A nanobody against a GNAT family N-acetyltransferase

The target is a GNAT family N-acetyltransferase from Staphylococcus auricularis.

Target sequence: MKFEVVTTKAQLEDVFEVRKAVFVKEQDVPLDIEIDEYEHEATHIVGYNETDKAIACACFRPYTNDSTIKVERVAISSDQRGQGLGFKLMRFVEEQARKEGYTHAILNAQSHAQGFYERLGYHVTGSPFYEANIEHITMKKPL

Starting nanobody, with residues in both chains numbered sequentially: EVQLVESGGGLVQAGGSLRLSCVASGITKKLLRQAWYRQPPGNERDWVATILGEITYYADSVKGRFTVSRDNAKNTLYLQMNSLEPEDTATYYCWDENNRIWGQGTLVTVSS

The two are predicted to dock like this:
């Protein structure tokens, strides 16, 4: 299992394939793959299994100020899910953000994943809300 | 101290081309994500283009006309600007994410 910062077009295509498989196919969430004004600030992470298949992704971007990231689009392919891969992915994201000088992370967790992020040290900071018909809760962590 | 110095600005007629350069010196962190921004007279600074490794991004207003590139051996970021329009008139700034620093800017004026 290898996590990488995306710096090539091929890696970015791999990220979008994981997103489509997880968010569109499994969760019936519309995927807007159109590049917006803020995509250029995002750092994408891709994870590959031992056969070089892309099975995990996440991204983060500057949020509200230059010391906080927002973590988004965290996904692991359903046939690869286990507690260890999600933790490894998030630890890689957080380490990369630390290297880039960030001191805090925020995310909108799907409510069923709240416990997963709490084990990573995130804390709830708001009321639940709905996005794409899925309940979410905002969570925050010092890095 | 990291320093970014832009050059290549000037006066050009509509439809013309310019190539901007941004030379980095005093590097303490790897140059990975770099960007061009522009500030039109009397307006806020707007994003123009970003390069991250092999990946490039462009604002809609410049797609197909501008190309960002980088020469890592020279620590130089480029912006090739073609088919210039009067609305491209602005001070152009380079930005380096890892070192968190702006250049001083270079003025581009596009006359009709």

Every structure and outcome below is computed, not measured, and no experiment has tested them.

1. Problem: What happens when methionine takes the place of Arg33, in the nanobody's first binding loop (CDR1), and isoleucine the place of Tyr57, in its second (CDR2)?
Solution: The modelled interaction gets much weaker, and the starting design remains the incumbent. Its Arg33 hydrogen-bonds to the target's Thr43 and to the backbone of His40 and Ala42, and lies against Glu41. Its Tyr57 rests on the target's Glu39 and His40. With both changed, the model finds no placement it trusts, so the new contacts can't be read. A likely reason is that methionine cannot replace arginine's side-chain hydrogen bonds or its charge beside Glu41.

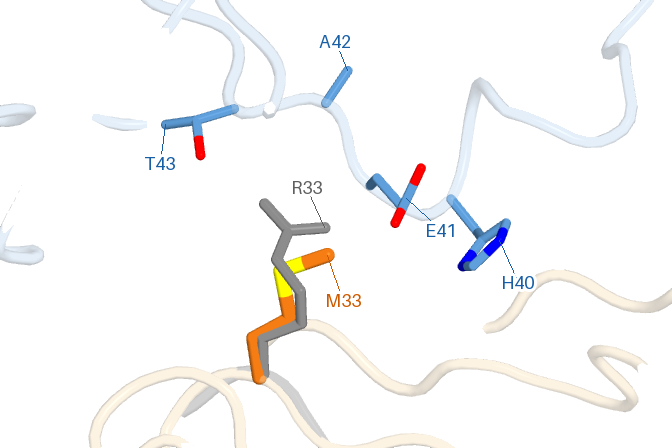
Methionine in place of Arg33, laid onto the earlier design's pose, with the old side chain gray, the new one orange and the target's His40, Glu41, Ala42 and Thr43 blue. Here and below, any dashes link polar atoms that lie close in one sampled model; only those that persist from model to model count as bonds in the text.

2. Problem: Does the pair of positions respond differently to leucine in place of Arg33 (CDR1) and arginine in place of Tyr57 (CDR2)?
Solution: No, the modelled interaction again becomes much weaker, and the incumbent stays. The contacts at stake are the same: Arg33 with the stretch from His40 to Thr43 of the target, and Tyr57 with Glu39 and His40. The model offers no reliable pose for the variant. Leucine, like methionine, has no polar group to hydrogen-bond with, which probably hurts, but the two changes can't be separated.

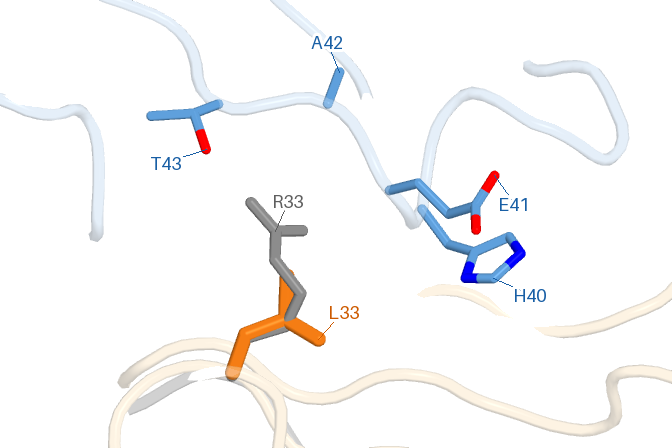
Leucine in place of Arg33, laid onto the earlier design's pose, near the target's His40, Glu41, Ala42 and Thr43.

3. Problem: Can a small polar residue serve at position 33, with threonine in place of Arg33 (CDR1), while isoleucine stands in place of Arg100, in the third loop (CDR3)?
Solution: Not in this pairing: the modelled interaction weakens greatly and the incumbent is kept. Besides Arg33's contacts, this step puts at risk those of Arg100, which hydrogen-bonds to the backbone of the target's Asp66 and Glu100 and lies against Asp66. No trustworthy placement results. Isoleucine carries neither a positive charge for acidic Asp66 nor a hydrogen-bonding group, a plausible part of the loss.

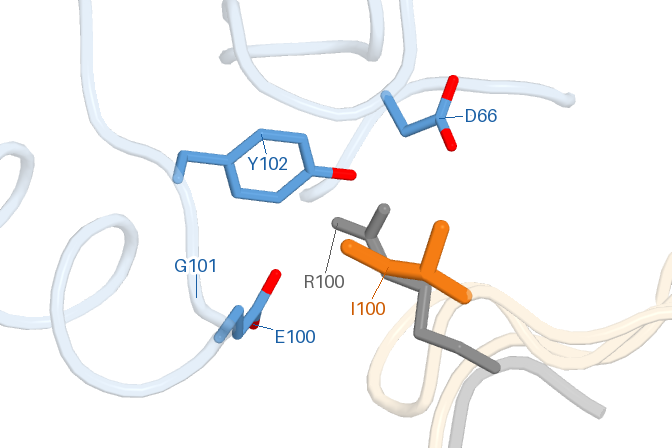
Isoleucine in place of Arg100, near the target's Asp66, Glu100, Gly101 and Tyr102.

4. Problem: What if two neighbours on CDR2 change together, valine in place of Thr50 and arginine in place of Tyr57?
Solution: The modelled interaction gets much weaker, so the incumbent is unchanged. Thr50 hydrogen-bonds to the target's His40, the same residue that Tyr57 covers along with Glu39. Both changes therefore bear on one small patch, and the model no longer places the nanobody with confidence. Valine is close to threonine in size but lacks its hydroxyl, so losing that hydrogen bond may contribute.

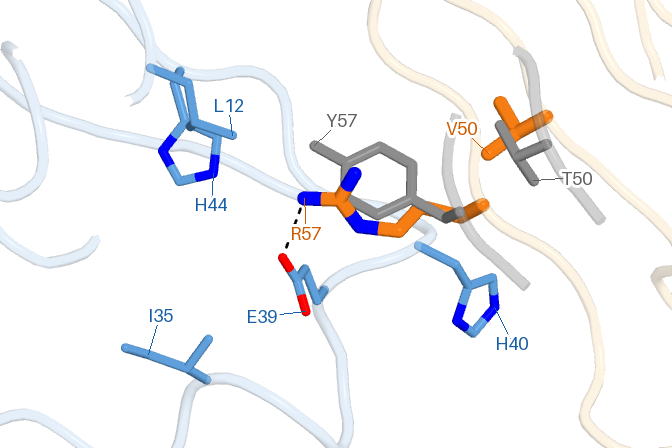
Arginine in place of Tyr57 and valine in place of Thr50, near the target's Leu12, Ile35, Glu39, His40 and His44.

5. Problem: How does the design respond to alanine in place of Leu32 (CDR1) and serine in place of Gly53 (CDR2)?
Solution: The modelled interaction gets weaker, though less drastically than in the earlier steps, and the incumbent holds. Leu32 and Gly53 each only graze the target's Thr7. Ala32 loses even that touch, while Ser53 gains a hydrogen bond to Thr7's backbone and sits against the residue. Elsewhere, the nanobody's Glu97 loses its hydrogen bond to the target's Tyr102. The new serine contact evidently doesn't make up for the rest, and the contacts don't show which change costs more.

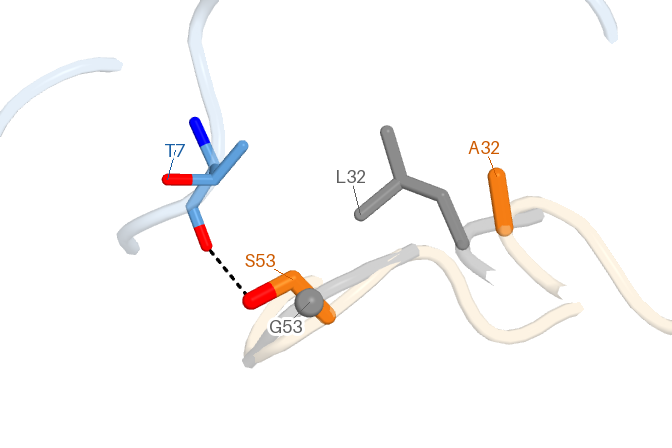
Serine in place of Gly53 and alanine in place of Leu32, near the target's Thr7.

6. Problem: What do two changes within CDR1 do, arginine in place of Lys29 and histidine in place of Arg33?
Solution: The modelled interaction gets stronger, and this design becomes the incumbent. Lys29 made no lasting contact, whereas Arg29 hydrogen-bonds to the backbone of the target's Glu100 and lies against that residue. His33 keeps a hydrogen bond to His40's backbone and touches Glu41 and Ala42, giving up the bonds to Ala42 and Thr43. The nanobody's Glu97 also moves out of its like-charged closeness to Glu100 and onto Glu41 and Pro62, losing its bond to Tyr102. Arginine's positive charge suits acidic Glu100, but the gain belongs to the pair.

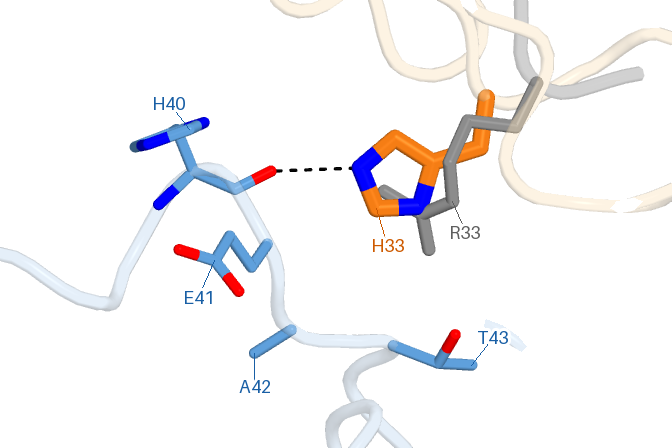
Histidine in place of Arg33, near the target's His40, Glu41, Ala42 and Thr43.

7. Problem: Do asparagine in place of Leu52 (CDR2) and glutamine in place of Asn98 (CDR3) matter?
Solution: Hardly: the modelled interaction stays about the same, and the incumbent is retained. Leu52 lightly touches the target's Val6, Thr7, Ala42 and His44, and Asn52 keeps all but the last. Residue 98 brushes Glu100 either way. Some neighbouring contacts drop out, including Arg29's packing on Glu100 and Arg100's hydrogen bond to Gly101's backbone, with little net effect. Light contacts like these probably leave room for substitution.

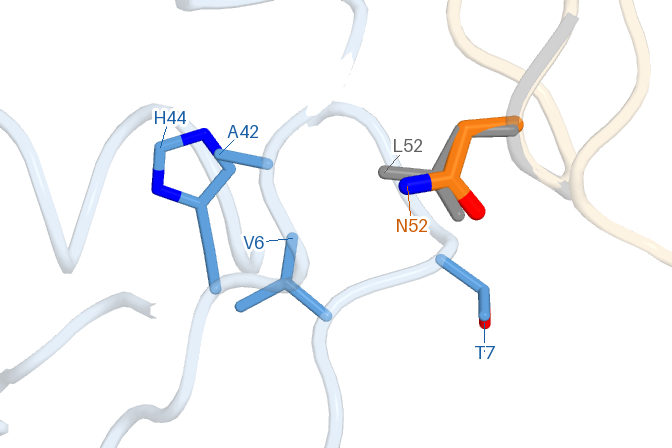
Asparagine in place of Leu52, near the target's Val6, Thr7, Ala42 and His44.

8. Problem: What follows from tyrosine in place of Ile55 (CDR2) and isoleucine in place of Glu97 (CDR3)?
Solution: A much weaker modelled interaction; the incumbent stands. Ile55 nestles against the target's Thr7, Thr8, Lys9 and Leu12, but Tyr55 keeps only Lys9 and Leu12. Ile97 still meets Pro62 but leaves Glu41. The nanobody's Tyr37 gains a hydrogen bond to Glu41, while Arg100 loses one to Gly101's backbone. Tyrosine's bulk may fit poorly where isoleucine sat, though the change at 97 could share the blame.

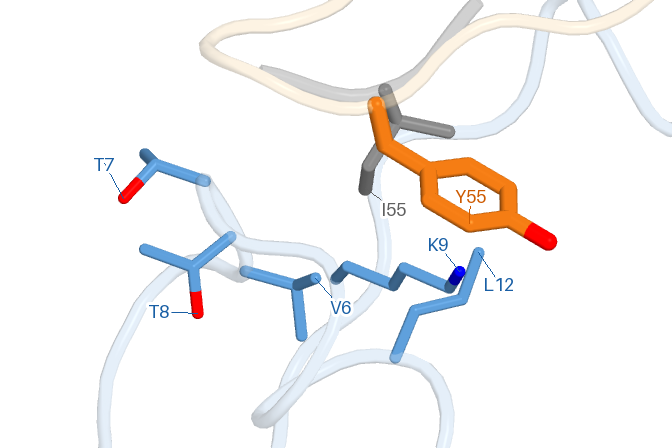
Tyrosine in place of Ile55, near the target's Val6, Thr7, Thr8, Lys9 and Leu12.

9. Problem: How much rides on two large side chains, tested by alanine in place of both Tyr57 (CDR2) and Arg100 (CDR3)?
Solution: A great deal, at least jointly, since the modelled interaction gets much weaker and the incumbent remains. Tyr57 covers the target's Glu39 and His40. Arg100 now hydrogen-bonds to the backbone of Asp66 and Gly101 and lies against Tyr102. Alanine is too small to reproduce either set, which probably explains why no confident placement survives.

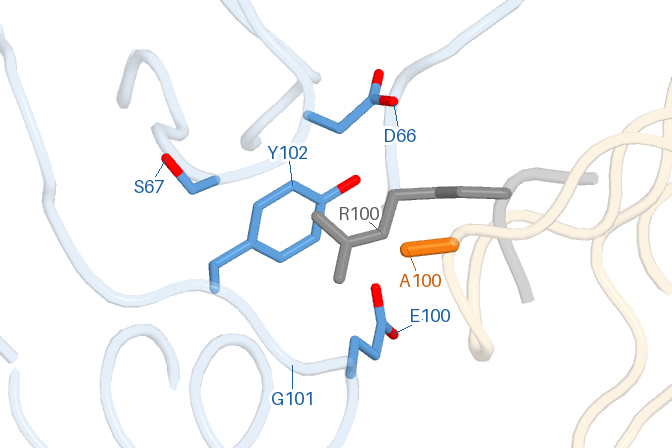
Alanine in place of Arg100, near the target's Asp66, Ser67, Glu100, Gly101 and Tyr102.

10. Problem: Within CDR1, what happens with glycine in place of Arg29 and tyrosine in place of His33?
Solution: The modelled interaction becomes much weaker, and the incumbent is kept. Glycine has no side chain with which to make Arg29's hydrogen bond to Glu100's backbone or its packing on that target residue. His33, for its part, hydrogen-bonds to His40's backbone and touches Glu41 and Ala42. Tyrosine is also aromatic and polar but larger, so size may matter here; with the pose lost, that stays a guess.

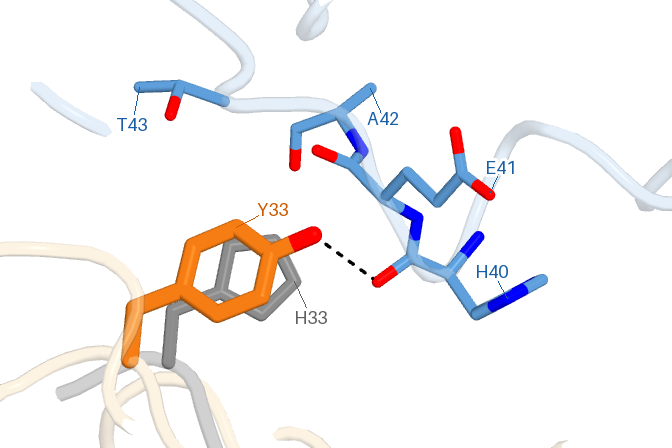
Tyrosine in place of His33, near the target's His40, Glu41, Ala42 and Thr43.

11. Problem: What do four changes do together: arginine in place of His33 (CDR1), valine in place of Leu52 and glutamic acid in place of Tyr57 (both CDR2), and glutamine in place of Glu97 (CDR3)?
Solution: They leave the modelled interaction much weaker, and the incumbent survives. Some contacts improve: Arg33 regains a hydrogen bond to Ala42's backbone, and Gln97 forms one to Glu41's backbone. Val52 still touches the target only lightly. Glu57, however, keeps His40 but loses Glu39, and Thr50 loses its hydrogen bond to His40. A negative charge at 57 is probably unwelcome beside acidic Glu39, but four changes allow no firm assignment.

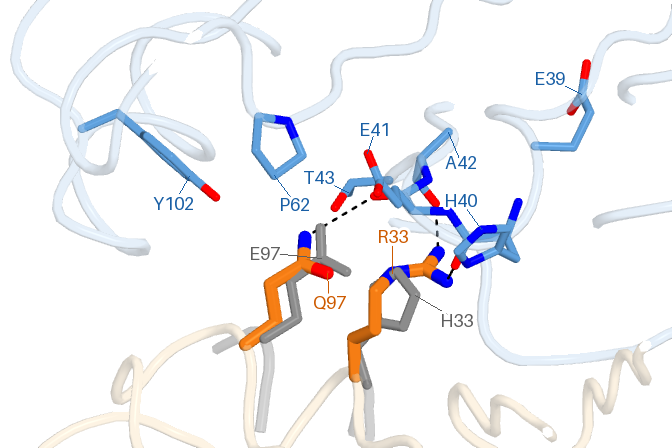
Arginine in place of His33 and glutamine in place of Glu97, near the target's Glu39, His40, Glu41, Ala42, Thr43, Pro62 and Tyr102.

12. Problem: What is the effect of leucine in place of Thr56 (CDR2) and tyrosine in place of Glu97 (CDR3)?
Solution: The modelled interaction gets stronger, and the incumbent is replaced. Residue 56 makes no lasting contact with the target before or after. Residue 97 lies against Glu41 and Pro62 in both designs, so the list of contacts alone doesn't explain the gain. One inference is that a neutral aromatic ring suits this spot better than a negative charge next to Glu41, although Leu56 came along and can't be excluded.

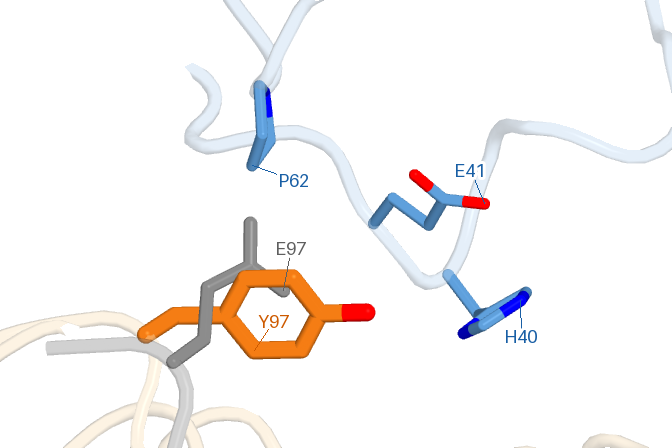
Tyrosine in place of Glu97, near the target's His40, Glu41 and Pro62.

13. Problem: Could tyrosine serve at two further positions, in place of His33 (CDR1) and of Arg100 (CDR3)?
Solution: Together they make the modelled interaction much weaker, so the incumbent stays. His33 still holds His40's backbone and touches Glu41 and Ala42, while Arg100 hydrogen-bonds to Gly101's backbone and lies against Tyr102. The variant has no dependable pose. Tyrosine lacks arginine's positive charge, a possible handicap in a region containing the target's Asp66 and Glu100.

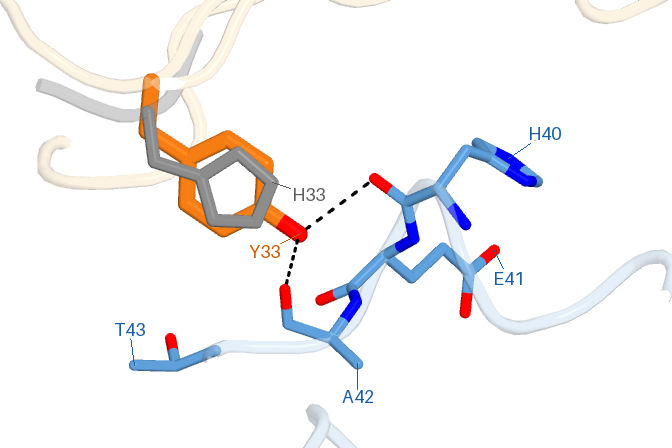
Tyrosine in place of His33, near the target's His40, Glu41, Ala42 and Thr43.

14. Problem: What if CDR2 takes phenylalanine in place of Leu52, aspartic acid in place of Glu54 and aspartic acid in place of Tyr57, while CDR3 takes valine in place of Asn98?
Solution: The modelled interaction gets weaker, and the incumbent holds. Phe52 gains packing on the target's Val5 and Thr43, and Tyr97 gains a hydrogen bond to His40. Asp54 keeps the backbone-to-backbone hydrogen bond with Thr7 but leaves Thr8. Asp57 only skims His40, Thr50 loses that residue altogether, and Val98 swaps a hydrogen bond with Glu100 for packing. The short, charged Asp57 probably covers His40 poorly, but the loss is shared among four changes.

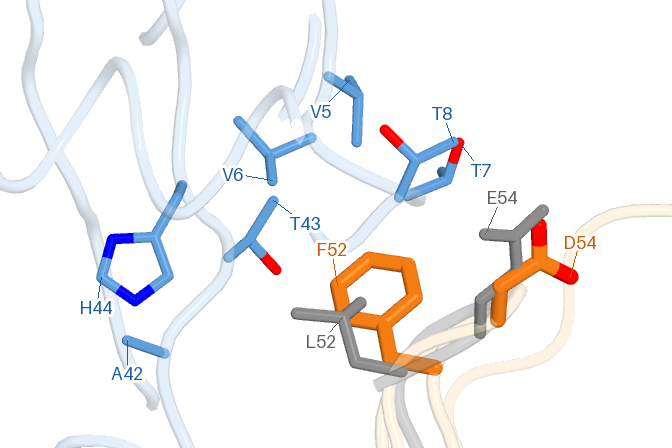
Phenylalanine in place of Leu52 and aspartic acid in place of Glu54, near the target's Val5, Val6, Thr7, Thr8, Ala42, Thr43 and His44.

15. Problem: How does aspartic acid in place of Glu54 (CDR2) fare alongside glycine in place of Arg100 (CDR3)?
Solution: The modelled interaction gets weaker; the incumbent is unchanged. Asp54 does well on paper, keeping the backbone pairing with Thr7 and the packing on Thr8 and adding a hydrogen bond to Lys9's backbone. Gly100 makes no lasting contact, so Arg100's bond to Gly101's backbone and its packing on Tyr102 vanish. The missing arginine side chain is the likelier cause, though the pair was not split.

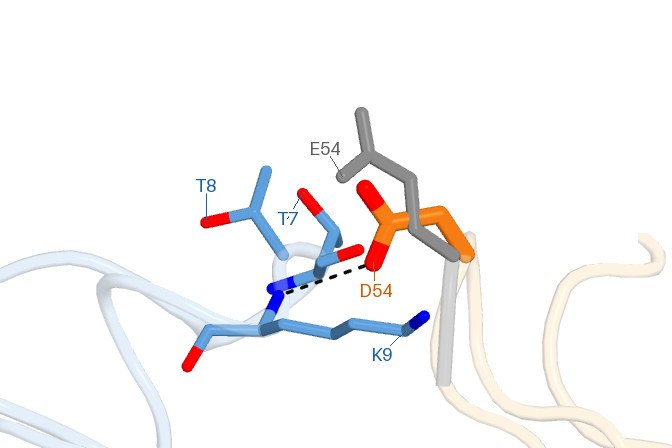
Aspartic acid in place of Glu54, near the target's Thr7, Thr8 and Lys9.

16. Problem: What do methionine in place of Gln34 (CDR1), asparagine in place of Leu52 (CDR2), and glutamine in place of Asn98 and arginine in place of Asn99 (both CDR3) do as a set?
Solution: The modelled interaction gets stronger, and the set is carried forward. Asn52 now hydrogen-bonds to the backbone of the target's Ala42, where Leu52 merely grazed the surface. Gln98 gives up Asn98's hydrogen bond to Glu100. Residues 34 and 99 make no lasting contact before or after, yet Arg100 gains packing on Asp66 and a hydrogen bond to Tyr102 while losing one to Gly101's backbone. Asparagine's polar side chain explains the new bond at 52, but changes 52 and 98 made little difference in step 7, so the gain can't be pinned on them.

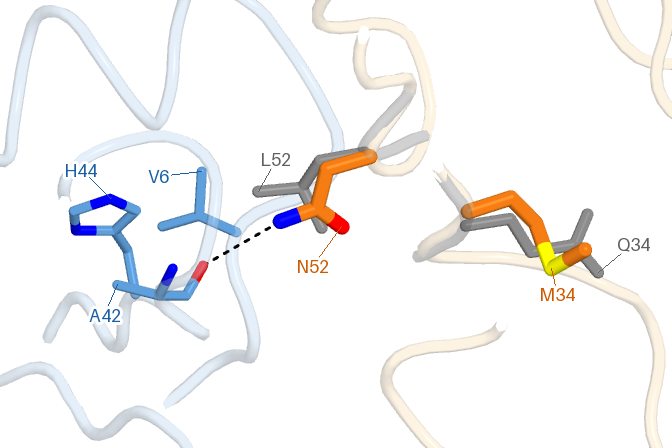
Asparagine in place of Leu52 and methionine in place of Gln34, near the target's Val6, Ala42 and His44.

The last incumbent is the best design overall, with a modelled interaction much stronger than the starting one: EVQLVESGGGLVQAGGSLRLSCVASGITRKLLHMAWYRQPPGNERDWVATINGEILYYADSVKGRFTVSRDNAKNTLYLQMNSLEPEDTATYYCWDYQRRIWGQGTLVTVSS

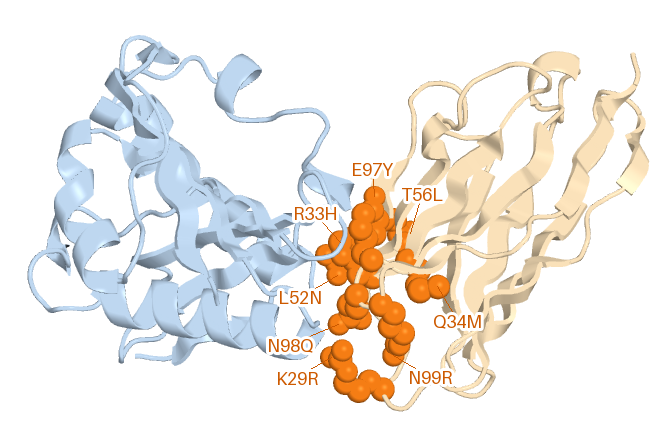
The whole final complex, with the target pale blue, the nanobody pale orange, and the side chains that differ from the start shown as orange spheres.

Problem: What does this target want from a binder?
Solution: The predictions favor a polar side chain at 33 that can reach His40's backbone. Histidine is in the best design, while methionine, leucine, threonine and tyrosine all appear in much weaker combinations. They favor tyrosine at 57, over Glu39 and His40; every replacement tried, whether small, greasy or charged, came with a loss. Arginine at 100 looks equally valuable beside Asp66, Glu100 and Tyr102, since isoleucine, alanine, tyrosine and glycine all accompanied losses. Thr50 and the framework's Trp47 add hydrogen bonds to His40. At 97, tyrosine against Glu41 and Pro62 is favored over glutamic acid, with some doubt because residue 56 changed too. Isoleucine at 55 suits the patch formed by Thr7, Thr8 and Leu12, and Glu54 pairs with Thr7 through its backbone. Position 52 is more tolerant, with asparagine able to reach Ala42's backbone. Arginine at 29 arrived with a gain, but its contact with Glu100 is absent from the final design. The things to avoid are acidic residues at 57, near Glu39, and the loss of arginine at 100. Since nearly every step joined several changes, these are leanings, best tested one residue at a time.